# Reading a minibinder's interface with an AlpA family regulator

The starting design is a 65-residue minibinder that rests its strands against one part of an AlpA family transcriptional regulator from Micromonosporaceae, and its helix against another. Every structure and effect described here is predicted, and none comes from measurement.

Target sequence: MKDDTTQVLPYLFTLFVGGIDLASETTVARLLDDGNIEVYPAVIGGKPLLTYRIAAENSYDAVLDAVGRLCCAFPNVQILRVEPDLVNITDIAARTGRPRETIRAWALGTRGKKDFPLPVSVVGDGIRIWDWTSINSWLRRNELNGYDEDNLLTREEIDELNVMLVRKLCGNTGKAFQQSRPMSESSTVKLRKPSIIKAAGVTYPKSVLSGSGA

Starting binder: MKIYLMPVKSKNGDEYAAVADIDKGTVTLQKGEDEPIEIDLPDDISSLSSNSLQRYLQKLAKKHV

On the binder's first strand, I3 lies against target A42 and I44. Binder Y4 forms a backbone hydrogen bond with target P41 and nestles among target residues including V28, L32, Y40 and Y204. The helix makes more polar contacts, with binder N51 and S52 reaching target P84, D85, D91 and R95.

Each variant makes one substitution in the incumbent, the best design so far.

## The loop after the first strand

What happens to binding in the L5A variant? It likely drops sharply. Binder L5 hydrogen-bonds through its backbone to target Y204, but with alanine the binder cannot be placed reliably. Alanine has the same backbone atoms, which suggests that leucine's side chain helps hold the loop in shape. Leucine stays.

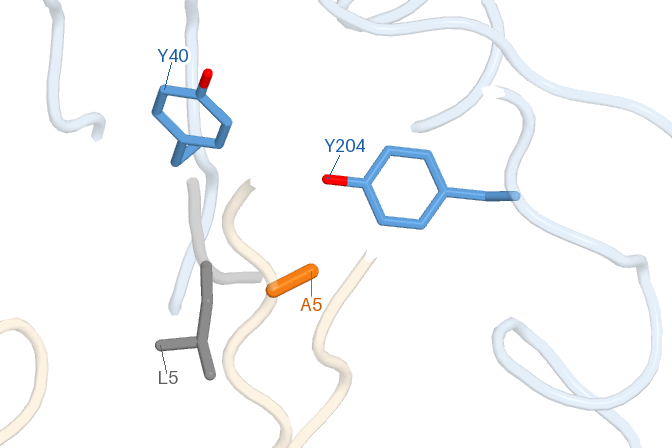
L5A laid onto the earlier pose near target Y40 and Y204, with the old side chain gray, the new one orange and target residues blue. The close-ups each come from a single predicted structure, whose polar contacts are dashed; the text counts only contacts that most of the models share.

## The near end of the helix

Would Q54G make the binder better? Probably not; it looks worse. Binder Q54 hydrogen-bonds to target T51, whereas glycine only grazes target Y40. Binder Y4 also loses its packing with target L32 and Y40, as does binder P7 with Y40. Glycine may loosen the helix and unsettle the wider fit, so the lost bond need not be the cause. Q54 remains.

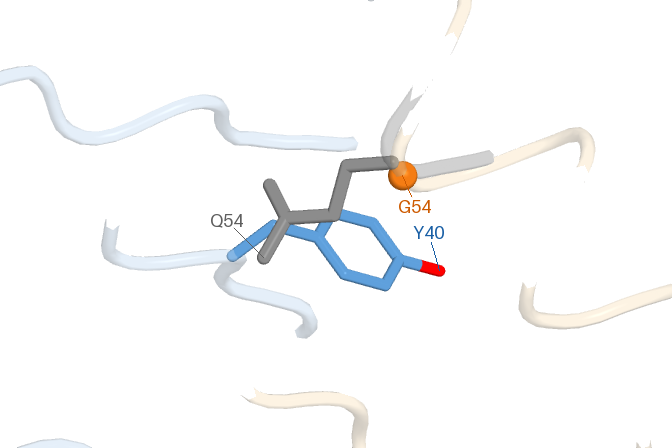
Q54G near target Y40, with the old binder laid onto the new pose.

With N51Q, is binding to the target tightened or loosened? Tightened, the prediction says. Asparagine hydrogen-bonds to target D85 and the P84 backbone. Glutamine still rests against D85 but bonds to the backbones of target E83 and P84. Its extra methylene seems to bring the amide within better reach of this loop. N51Q joins the incumbent.

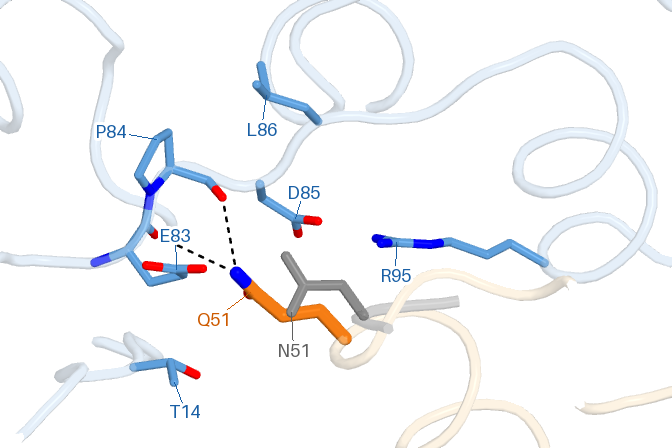
N51Q among target T14, E83, P84, D85, L86 and R95.

## The strand face

How does binding respond to I3F? It likely falls a long way. Phenylalanine meets target A42 and I44 just as isoleucine does, but neighboring binder Y4 loses contact with target Y204. The larger ring may fit only by nudging the strand. I3 is retained.

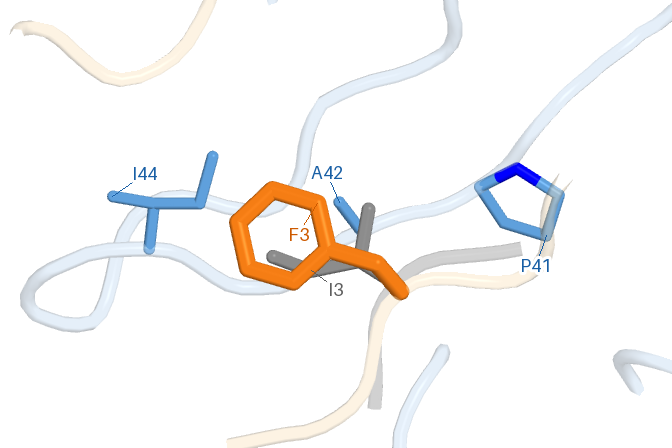
I3F beside target P41, A42 and I44.

Would A17D improve the binder? Probably not; it comes out worse. Binder A17 sits against target Y204, while aspartate finds no lasting partner. The binder shifts, and its Y4 also parts from Y204. A carboxylate is costly to strip of water, which may make it a poor match for this aromatic surface. Alanine stays.

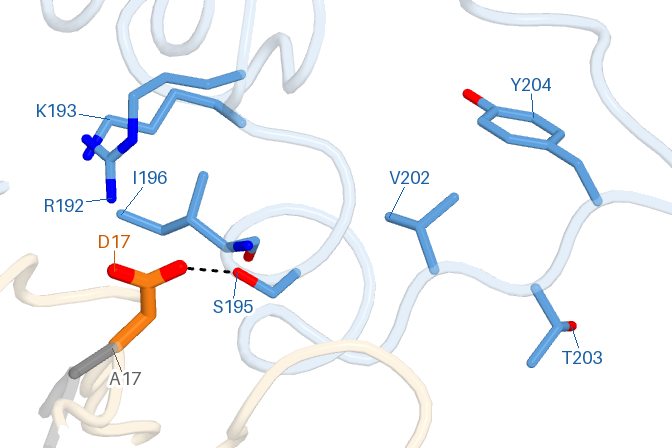
A17D with target residues including R192, K193, V202 and Y204.

## The helix's first turn and the loop before it

Does S52Q tighten or loosen binding? It is predicted to loosen it greatly. Binder S52 hydrogen-bonds to target D91 and R95. Glutamine still touches D91 but makes neither bond, and the backbone bond from binder S49 to D91 goes too. It is probably too long for partners this close, and is not kept.

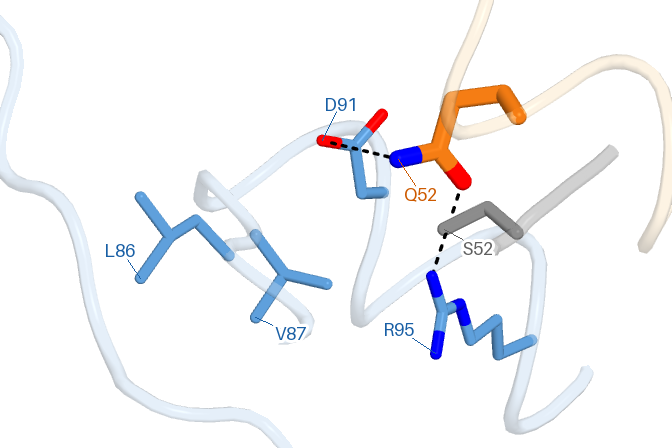
S52Q near target L86, V87, D91 and R95.

What happens to binding with L48K? It likely stays put. Binder L48 only brushes target T90, D91 and A94, and lysine holds no steady contact. Binder S49 and K59 lose their hydrogen bonds, while binder M1, Y4 and L53 gain packing with target A23, L209 and I44, respectively. These changes may cancel out. The incumbent stands.

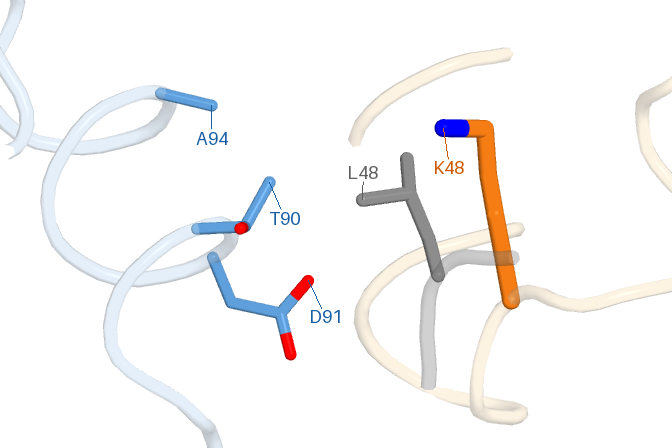
L48K beside target T90, D91 and A94.

Would S52T make the binder better? Probably, yes. Threonine preserves serine's hydrogen bonds to target D91 and R95 and its packing against D91, and now leans on R95 as well. The likely advantage is a hydroxyl at the same short reach, with a methyl group to fill space beside it. S52T is carried forward with N51Q.

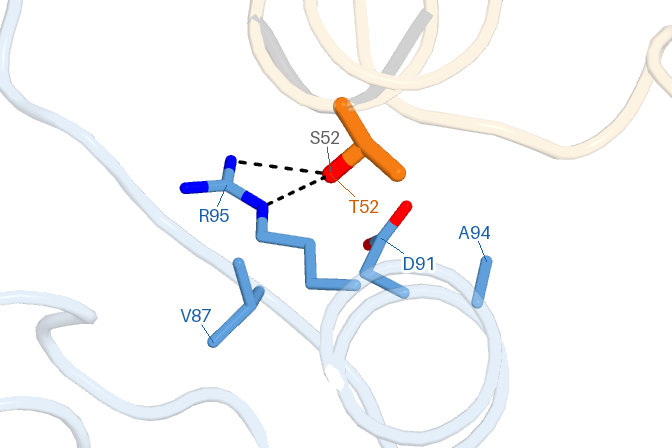
S52T among target V87, D91, A94 and R95.

With Q51K, is binding tightened or loosened? Much loosened, according to the prediction. Lysine lies against target T14 and D85 but gives up glutamine's bond to the target P84 backbone. Binder M6 also loses contact with target R53. A positive charge near D85 sounds attractive, yet it apparently cannot replace a well-placed amide. Q51 remains.

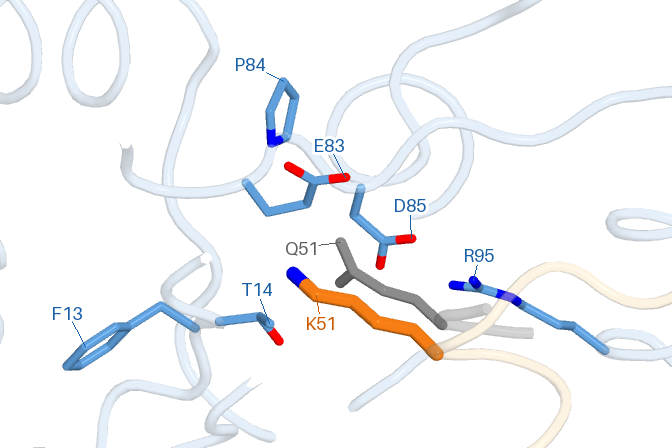
Q51K near target F13, T14, E83, P84, D85 and R95.

## Around target Y204

What does A17E do to binding? It likely weakens it. Glutamate loses alanine's contact with target Y204 and gains no stable replacement. Both acidic side chains fare worse despite their different lengths, suggesting that this spot prefers something small and nonpolar. A17 is kept.

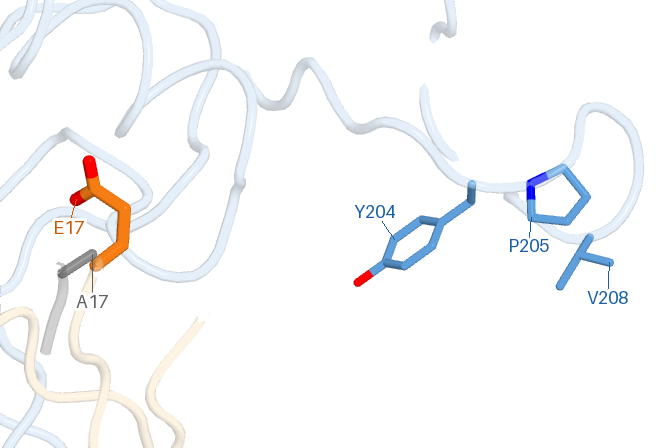
A17E beside target Y204, P205 and V208.

Would L5A help now that the incumbent carries N51Q and S52T? Probably not; it again looks far worse. Here binder L5 only skims target Y40 and Y204, yet alanine once more leaves the binder's placement uncertain. Such light contacts hardly explain the loss, so a structural role remains plausible. Leucine stays.

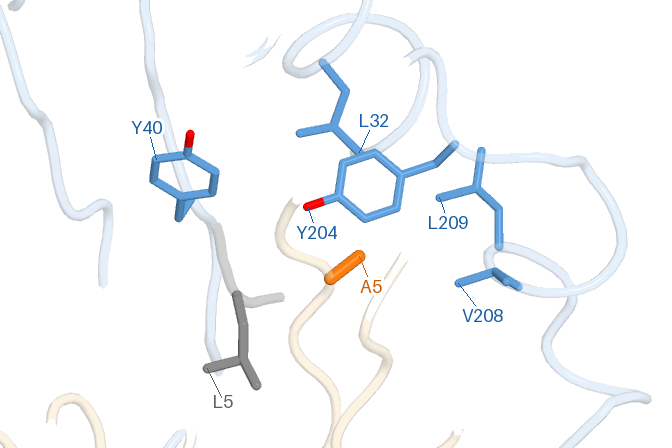
L5A laid onto the earlier pose, with target L32, Y40, Y204, V208 and L209.

## Along the helix and in the loops

Does Q58E tighten or loosen binding? It is predicted to tighten it. Neither residue at binder position 58 holds a steady target contact, and the differences appear elsewhere. Binder K2 trades a backbone bond with target V43 for a bond to the target V208 backbone. Binder M6 moves from target R53 to L12, binder L48 settles against target A94, and binder Q54 loses its bond to target T51. The contacts do not reveal how glutamate brings this about. Q58E joins the incumbent.

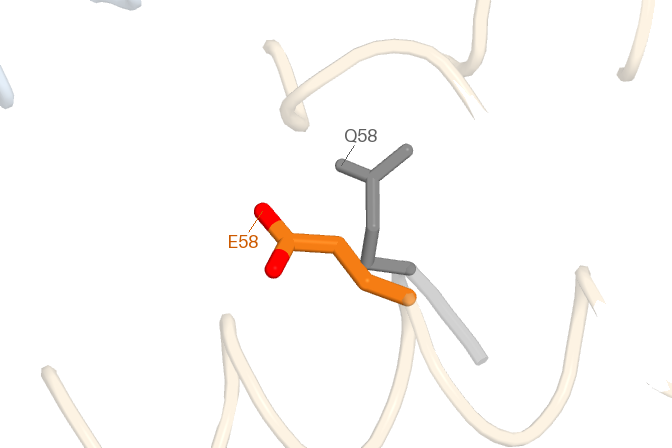
Q58E, with no target residue close enough to be drawn.

What happens to binding in the L5I variant? It likely drops steeply. The backbone bond from binder L5 to target Y204 gives way to glancing contact with Y40 and Y204. Among other changes, binder K2 and Q54 regain their earlier bonds, binder M6 and L48 lose their new packing, and binder Q51 loses its bond to target E83. Isoleucine matches leucine in size but branches nearer the backbone, so shape seems to matter as well as bulk. L5 is retained.

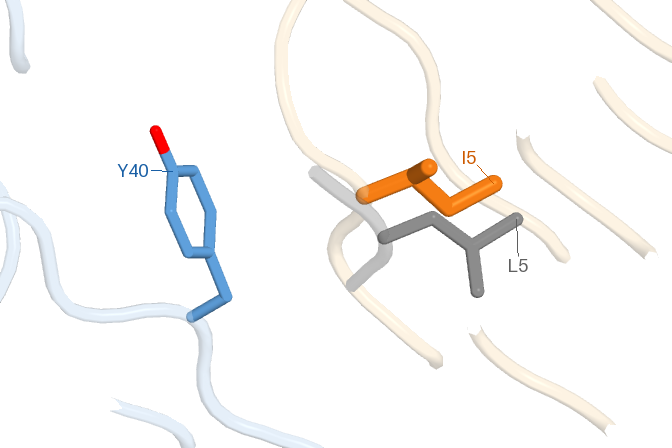
L5I beside target Y40.

Would L53K make the binder better? Probably not; it looks about the same. Binder L53 rests against target I44, which lysine only just reaches. That particular contact appears to contribute little, and the incumbent stands.

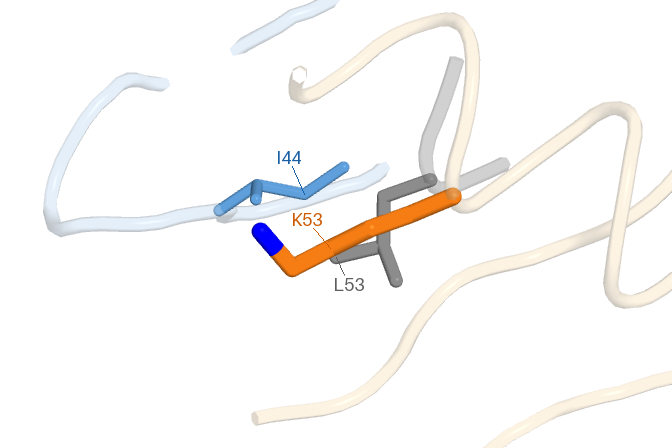
L53K beside target I44.

With G32D, is binding tightened or loosened? Neither, as far as the prediction shows. Binder G32 has only a faint contact with target P205, and aspartate has no persistent one. This loop position seems peripheral enough to tolerate a charge. Glycine is kept.

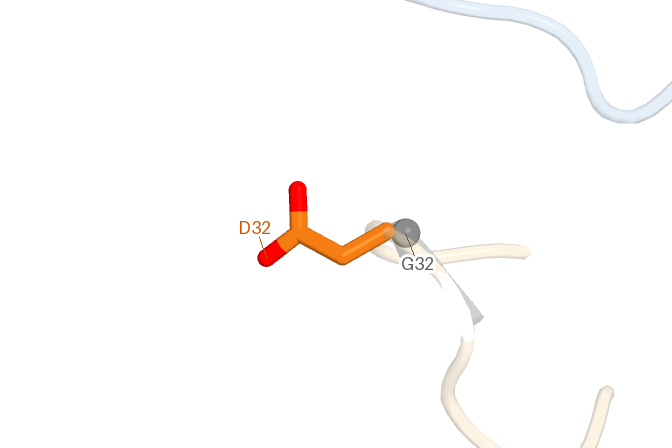
G32D, with no target residue near enough to be shown.

How does binding respond to K59V? It likely falls sharply. Binder K59 hydrogen-bonds to the backbone of target R95, while valine makes no lasting contact. Binder R55 gains a salt bridge with target D148 but also comes close to the like-charged R95, and binder Q54 swaps packing on target I44 for a bond to target T51. Since L48K loses the K59 bond without evident cost, charge repulsion or valine's poor fit in helices may contribute here. Lysine stays.

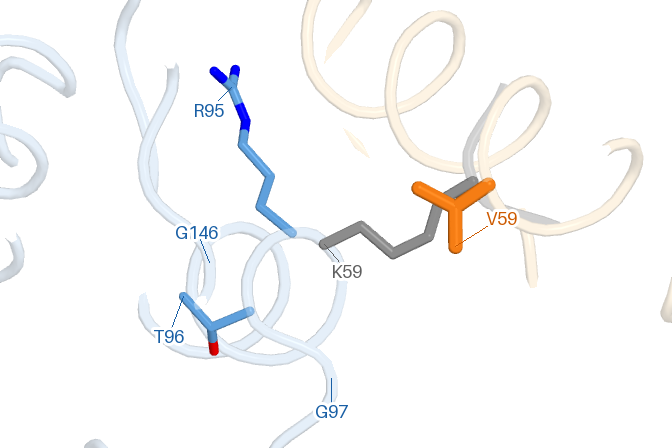
K59V near target R95, T96, G97 and G146.

## The whole interface

The best design overall carries N51Q, S52T and Q58E. It is predicted to be far better than the start, and its interface is modelled with confidence.

Final binder: MKIYLMPVKSKNGDEYAAVADIDKGTVTLQKGEDEPIEIDLPDDISSLSSQTLQRYLEKLAKKHV

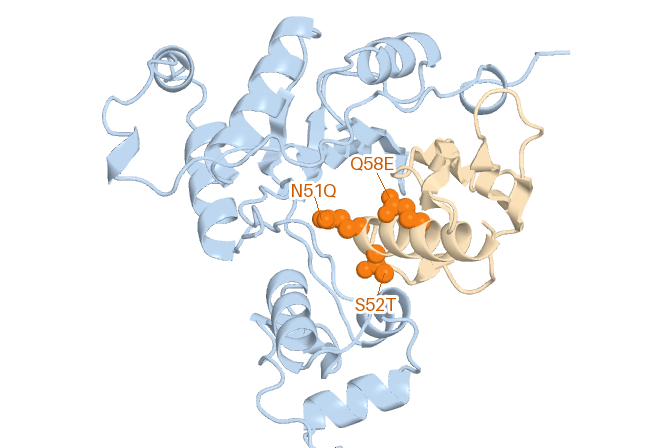
The final complex, with the target pale blue, the binder pale orange and side chains that differ from the start as orange spheres.

Against the target's nonpolar and aromatic surface around Y40, I44 and Y204, the predictions favor closely fitted shapes: isoleucine at binder position 3, leucine at 5 and alanine at 17. Binder Y4 is central to this patch, though no variant tests it directly. The changes to avoid are a bulky ring at 3, a smaller or differently branched residue at 5, and an acid at 17.

Against the target's polar stretch from E83 to R95, the predictions favor hydrogen-bonding groups with suitable reach: glutamine's amide at binder position 51, threonine's short hydroxyl at 52 and a long lysine at 59. They disfavor lysine at 51, glutamine at 52, glycine at 54 and valine at 59. Glutamate at 58 appears to help indirectly, while binder positions 32, 48 and 53 accept the charged residues tried with little predicted change.